Designing a minibinder against a mycobacterial SDR family oxidoreductase

The target is an SDR family NAD(P)-dependent oxidoreductase from Mycobacteriaceae.

Target sequence: MGRVAVITGASRGIDAPTALVLAEQGFRVVVNYRSSAEQADEVVRAATAAGGEAVAIRADVTAPDDVAGMFEETERRWGRVDVLVHNALIPDDVTSFADLSWEQLGGKLDRELHAAFLVTKAVVPGMISRNYGRLVYLTTVLSRRPTAILAWLR

Starting binder sequence: MSISEILNIALQLLAEMARQYGVEADIVVLEEIQRKVDKAKNPEERKEMAKEALRPYFKELFKN

All structures and binding effects here are computed estimates that no experiment has tested.

Step 1. What does the swap Asn8Tyr do to the parent sequence, meaning the best binder so far? Asn8, in the binder's first helix, hydrogen-bonds to target Thr139 and touches Leu142. Prediction: The design ranks about the same. Tyrosine rests against Thr139, and its ring may make up for the lost hydrogen bond.

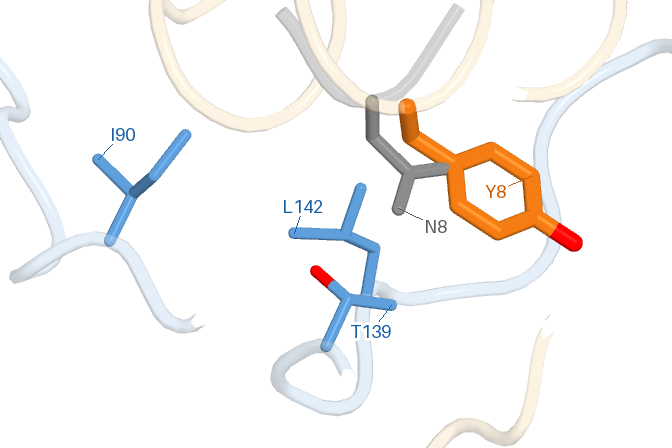
Asn8Tyr near target Ile90, Thr139 and Leu142, with the old side chain gray, the new one orange and target residues blue. Dashes in these pictures mark polar contacts in a single prediction; the description keeps to bonds found in a majority of the models.

Step 2. How do Ser4Leu and Lys63Glu fare together? Ser4, in the first helix, touches target Ile90 and hydrogen-bonds to the Pro91 backbone, while the backbone of Lys63, in the binder's tail, bonds to target Gln25. Prediction: The pair ranks worse and is dropped. Leucine still meets Ile90 but has no hydroxyl to bond with, and Glu63 makes no lasting contact. Either loss could be responsible.

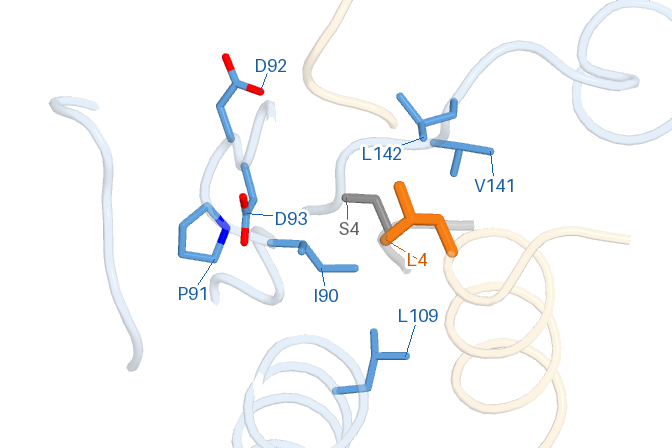
Ser4Leu beside target Ile90, Pro91, Asp92 and Asp93.

Step 3. What follows from Met1Ser? The binder's first residue lies against target Ile149. Prediction: The ranking is essentially unchanged. Serine loses that contact, suggesting that a hydrophobic touch at the chain's end contributes little.

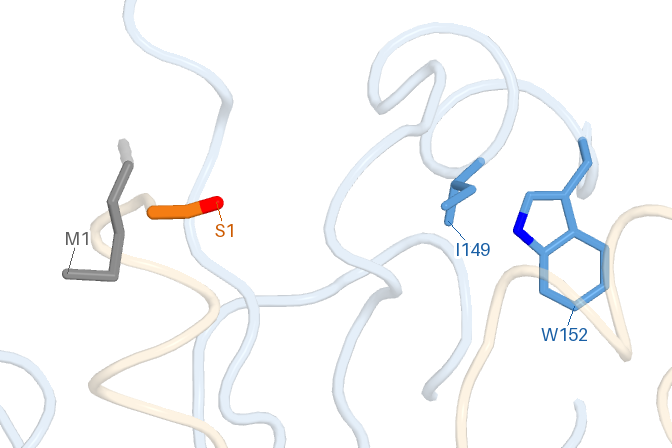
Met1Ser with target Ile149 and Trp152.

Step 4. What happens with Val29Pro? Val29 ends the binder's strand, which pairs with a target strand, and touches target Val141. Prediction: This design ranks better and becomes the parent sequence. Proline contacts target Ser143 instead. Its ring restricts the backbone and may steady the strand's exit, and the neighboring binder residues 28 and 30 are the ones that supply backbone hydrogen bonds.

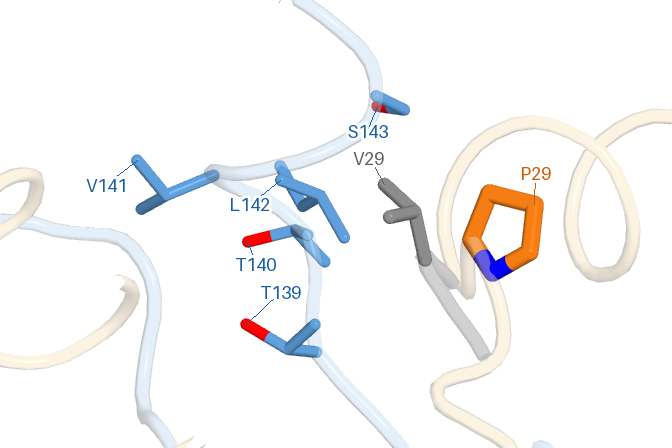
Val29Pro along target Thr139 through Ser143.

Step 5. How does Leu14Ile compare? Leu14, in the first helix, sits against Ala116, Phe117 and Thr120 on a target helix. Prediction: It ranks level with the parent sequence. Isoleucine keeps those partners and adds Leu113, so this largely nonpolar patch seems to accept either branched shape.

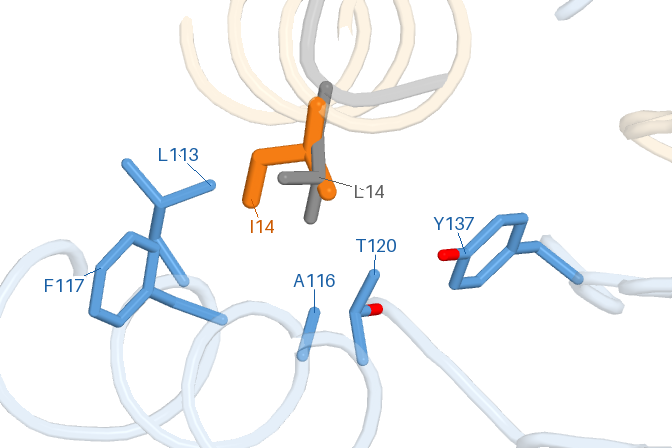
Leu14Ile among target Leu113, Ala116, Phe117, Thr120 and Tyr137.

Step 6. What is the effect of Val23Ser? Val23, in the loop before the binder's strand, nestles against target Met127, Gly133 and Leu135. Prediction: The design ranks far worse, and the binder can no longer be placed on the target with confidence. With no reliable contacts to inspect, a plausible reading is that small, polar serine removes a hydrophobic anchor that positions the strand.

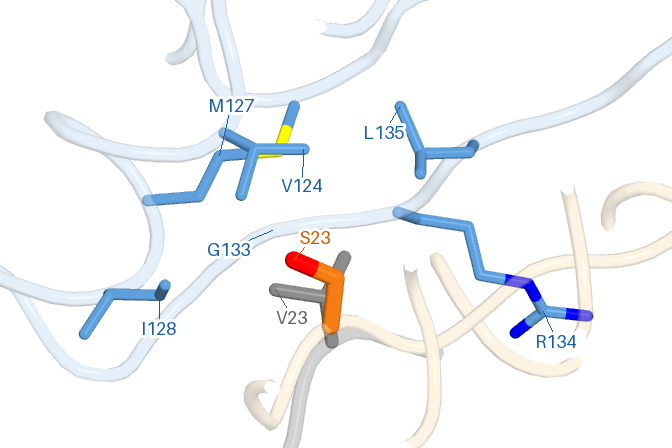
Val23Ser near target Met127, Gly133 and Leu135.

Step 7. What do Glu24Pro and Asp26Met do together? Binder Glu24, just before the strand, makes backbone hydrogen bonds with target Gly133 and Leu135. Asp26, within the strand, makes them with target Leu135 and Tyr137. Both form salt bridges with target Arg134. Prediction: The ranking holds steady. The salt bridges and the Gly133 bond go, but Pro24 still touches Arg134 and the remaining backbone bonds survive. Strand pairing appears to matter more than charge here.

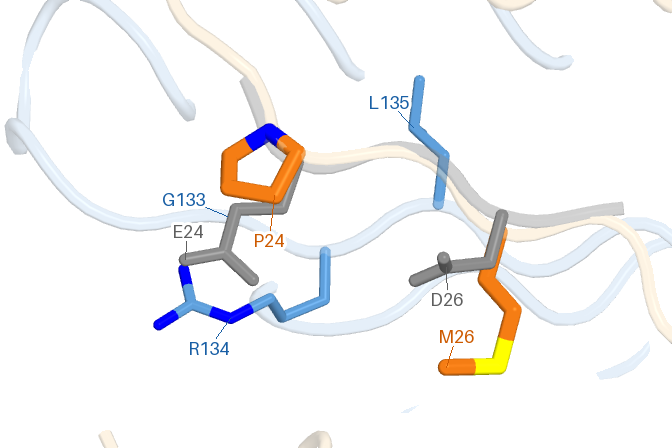
Glu24Pro and Asp26Met beside target Gly133, Arg134 and Leu135.

Step 8. How does the binder respond to Val28Tyr with Tyr57Trp? Val28, in the strand, touches target Leu138 and pairs through its backbone with Tyr137 and Thr139. The backbone of Tyr57, in the third helix, bonds to target Arg134. Prediction: The pair ranks neither better nor worse. Tyr28 keeps its contacts and adds target Val136, while Trp57 trades the Arg134 bond for contact with Leu138. There seems to be room for larger rings, but no net reward.

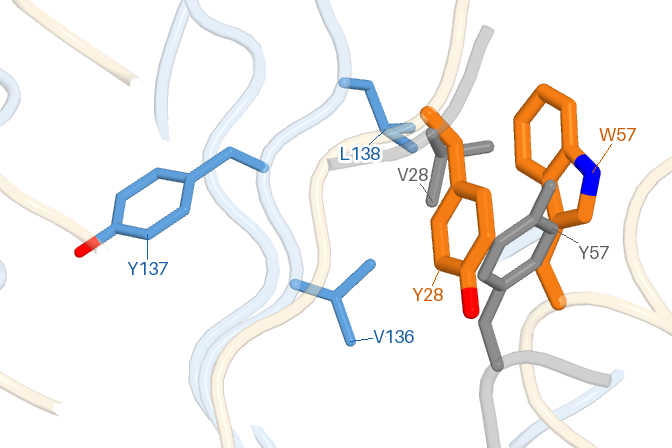
Val28Tyr and Tyr57Trp near target Val136, Tyr137 and Leu138.

Step 9. What does Glu24Pro do alone? The binder's glutamate still has its salt bridge to target Arg134 and its backbone bonds to Gly133 and Leu135. Prediction: The design ranks about the same, so the glutamate stays. Proline keeps the Leu135 bond and touches Arg134, but it lacks both a charge and a backbone NH. Added rigidity may offset those losses.

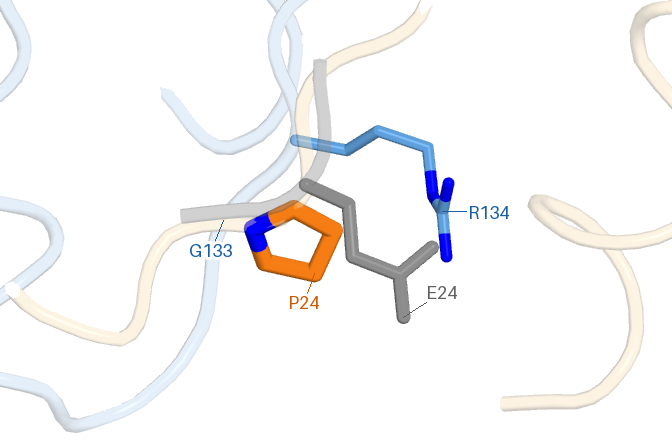
Glu24Pro next to target Gly133 and Arg134.

Step 10. What comes of combining Leu7Phe and Tyr57Arg? Leu7, in the first helix, contacts target Lys108 and Leu109, and Tyr57 has its backbone bond to target Arg134. Prediction: The combination ranks better, and both swaps enter the parent sequence. Phe7 spreads across target Ala88, Ile90, Leu109, Glu112 and Leu113, while Arg57 has no stable partner on the target. The ring may fill the space between a target loop and helix more fully, but this step cannot separate the two swaps.

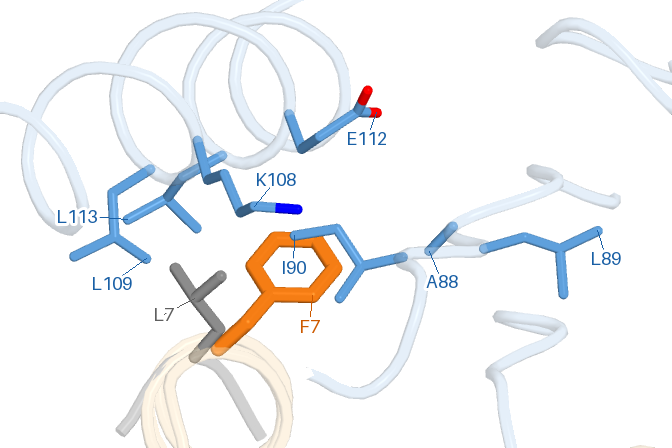
Leu7Phe among target Ala88, Ile90, Lys108, Leu109, Glu112 and Leu113.

Step 11. How does Glu24Pro fare alongside Phe7 and Arg57? Binder Glu24 makes the same bonds as before with target Gly133, Arg134 and Leu135. Prediction: This time it ranks better and is carried forward. Proline again keeps the Leu135 bond and the Arg134 contact, while binder Asp26 also loses its salt bridge to Arg134. The local contacts do not explain the difference from step 9. Any benefit from a stiffer loop seems to depend on the rest of the binder.

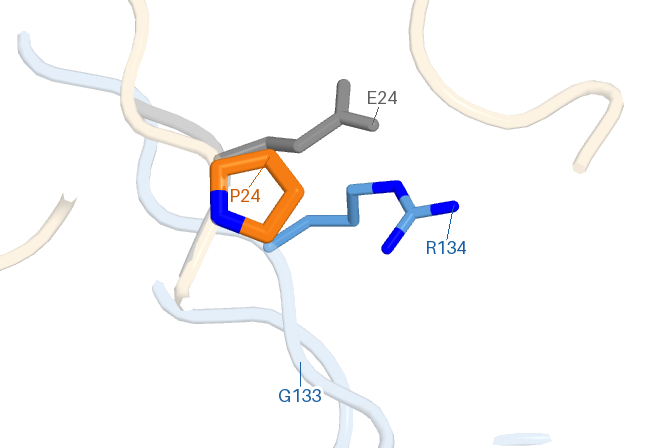
Glu24Pro in the binder carrying Phe7 and Arg57, with target Gly133 and Arg134.

Step 12. What about Asp38Glu? Asp38, in the binder's second helix, has no persistent contact with the target. Prediction: The ranking barely moves. Glutamate makes no contact either, as might be expected when a swap keeps the charge and lies away from the interface.

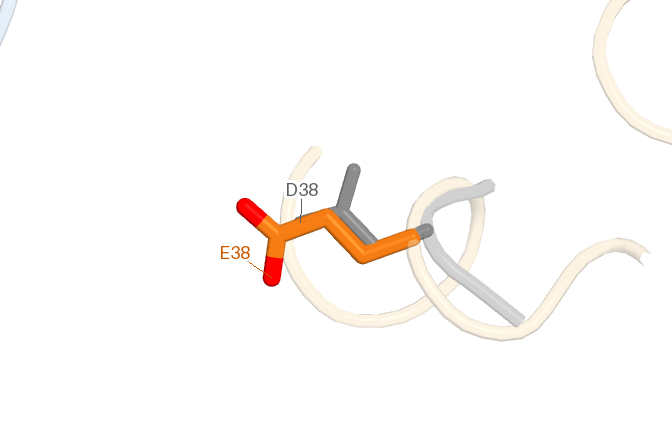
Asp38Glu, with no target residue near enough to be drawn.

Step 13. What does Leu11Lys do? Leu11, in the first helix, leans on target Tyr137. Prediction: It ranks worse than the parent sequence. Lysine keeps that contact and hydrogen-bonds to the target's Leu138 backbone, but binder Phe7 loses target Ala88, Ile90 and Leu113. The new bond probably cannot pay for putting a charge in nonpolar surroundings and disturbing nearby packing.

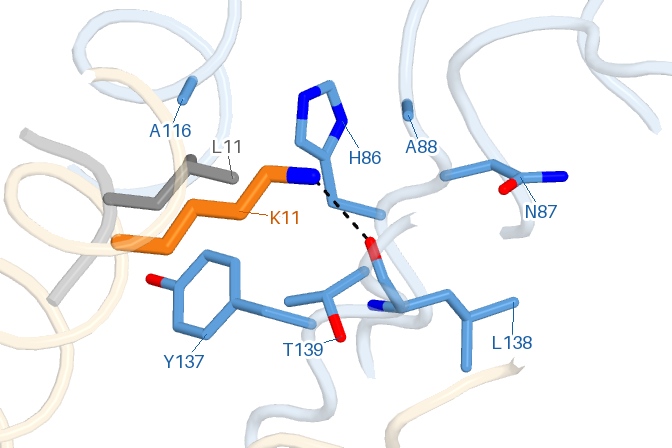
Leu11Lys near target Ala88, Ala116, Tyr137, Leu138 and Thr139.

Step 14. How does Ala15Phe turn out? Ala15, a turn further along the same helix, only grazes target Tyr137. Prediction: The swap leaves the design ranking worse. Phenylalanine makes fuller contact with Tyr137, but binder Leu14 and Ile27 both lose theirs. The bulky ring appears to crowd out its neighbors.

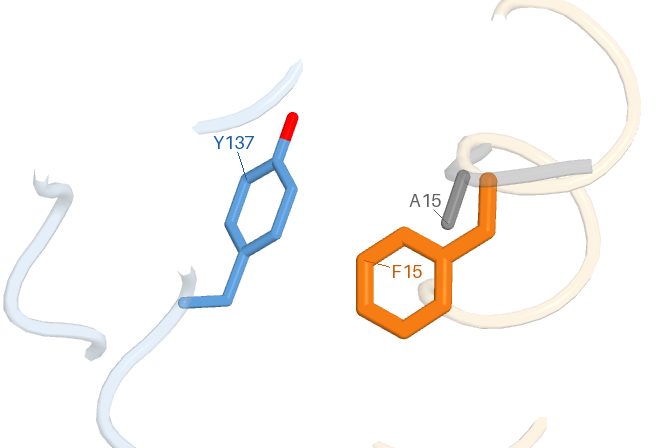
Ala15Phe beside target Tyr137.

Step 15. What happens when Phe7Leu is paired with Gln34Ala? Phe7 touches target Ala88, Ile90, Leu109, Glu112 and Leu113, while Gln34, in the second helix, now has no regular target partner. Prediction: The result ranks about level, and the parent sequence stays. Leu7 contacts target Ile90, Lys108 and Leu109, and Ala34 remains out of contact. Leucine seems adequate in this setting, which cautions against crediting step 10 to phenylalanine alone.

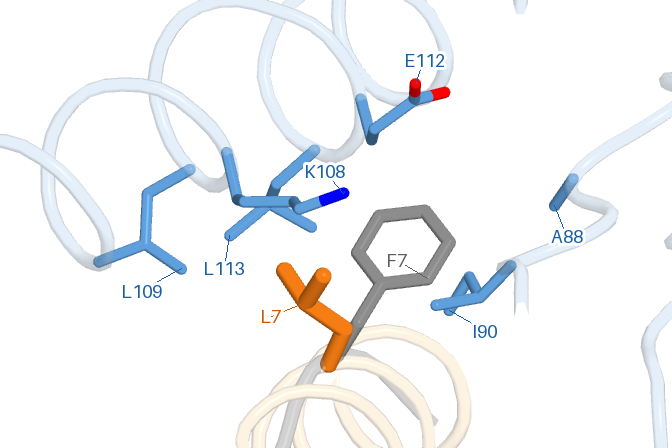
Phe7Leu with target Ala88, Ile90, Lys108, Leu109, Glu112 and Leu113.

Step 16. How do Ile9Met and Leu14Arg perform together? Both lie in the first helix, where Ile9 makes no lasting target contact and Leu14 meets target Ala116, Phe117, Thr120 and Tyr137. Prediction: Together they rank worse. Met9 stays out of contact, and Arg14 keeps only Phe117. A long, charged side chain on a patch that accepts leucine and isoleucine is the likelier cause, though neither swap is tested alone.

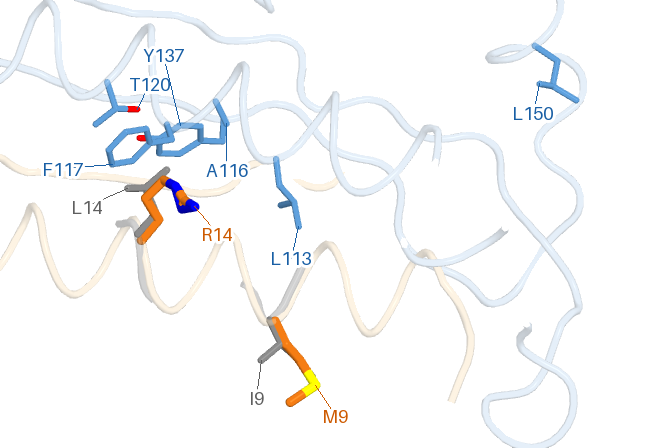
Ile9Met and Leu14Arg near target Ala116, Phe117, Thr120 and Tyr137.

Step 17. What is the effect of Glu5Asp? Glu5, early in the first helix, touches target Val141. Prediction: There is no real change in rank. The shorter aspartate hydrogen-bonds to the target's Ser143 backbone instead, apparently an even trade.

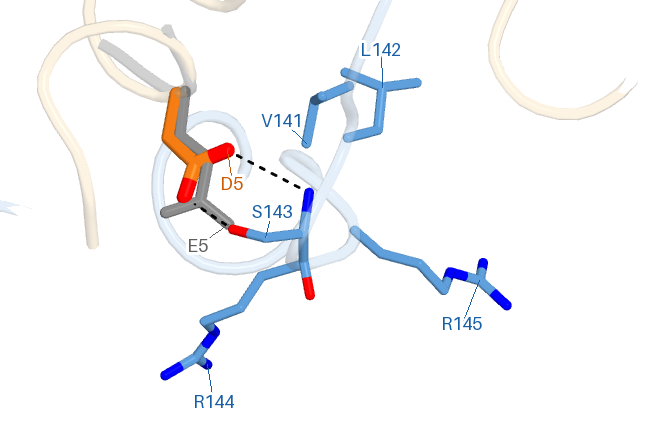
Glu5Asp beside target Val141 through Arg145.

Step 18. What do Ala10Gly and Leu61Ile do as a pair? Ala10, in the first helix, contacts target Leu113, and Leu61, in the third, contacts target Val136. Prediction: The design ranks much like the parent sequence. Glycine only brushes Leu113, while isoleucine keeps the Val136 contact, probably because it preserves leucine's size and hydrophobic character.

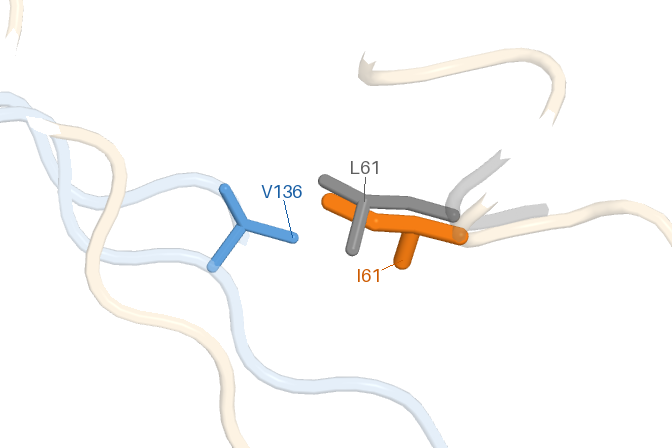
Leu61Ile against target Val136.

Step 19. How does Leu61Lys compare? Here the leucine resting on target Val136 gives way to a flexible, positively charged side chain. Prediction: The design ranks far worse. Lysine leaves Val136 and only skims target Arg134, while binder Phe62 loses its contact with target Leu22 and its backbone bond to Arg3. A charge on this hydrophobic surface, close to a like charge, probably unsettles the end of the helix.

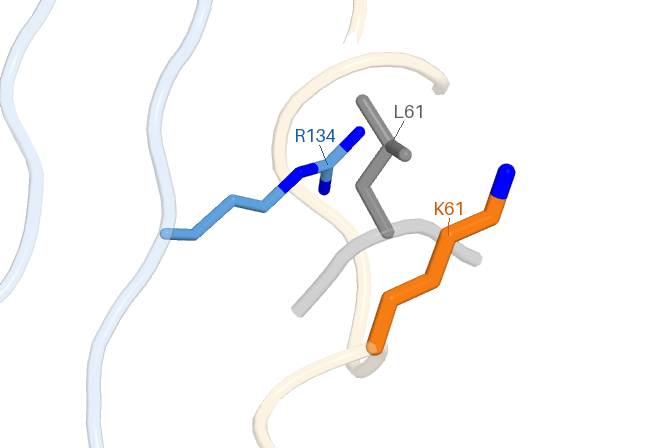
Leu61Lys near target Arg134, with the old binder overlaid on the new pose.

The best design overall comes from step 11 and carries Leu7Phe, Glu24Pro, Val29Pro and Tyr57Arg. It ranks far better than the starting binder, and its interface is predicted with confidence.

Final binder sequence: MSISEIFNIALQLLAEMARQYGVPADIVPLEEIQRKVDKAKNPEERKEMAKEALRPRFKELFKN

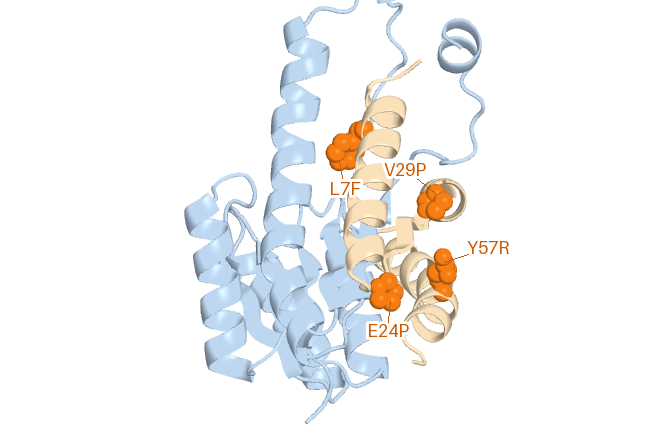
The final complex, with the target pale blue, the binder pale orange and side chains that differ from the start shown as orange spheres.

What does this target want from a binder? The predictions favor a strand whose backbone, at binder positions 24, 26, 28 and 30, pairs with target Leu135, Tyr137 and Thr139. Hydrophobic Val23 appears to anchor its entrance against target Met127 and Leu135. Proline is favored at binder position 29, and at 24 once Phe7 and Arg57 are present. Salt bridges to target Arg134 seem dispensable.

On either side of the strand, the predictions favor hydrophobic helix faces. In the binder's first helix, that means phenylalanine or leucine at 7, leucine at 11, leucine or isoleucine at 14, and small alanine at 15. In the third, it means leucine or isoleucine at 61 against target Val136, while Leu54, Phe58 and Phe62, which are never varied, cover the neighboring surface.

The predictions argue against serine at binder position 23, lysine at 11 or 61, and a bulky ring at 15. Less certainly, because they appear only in pairs, they also disfavor Leu14Arg and the combination of Ser4Leu with Lys63Glu. A new contact is not enough by itself, since the computed ranking can fall when a side chain gains a partner at its neighbors' expense.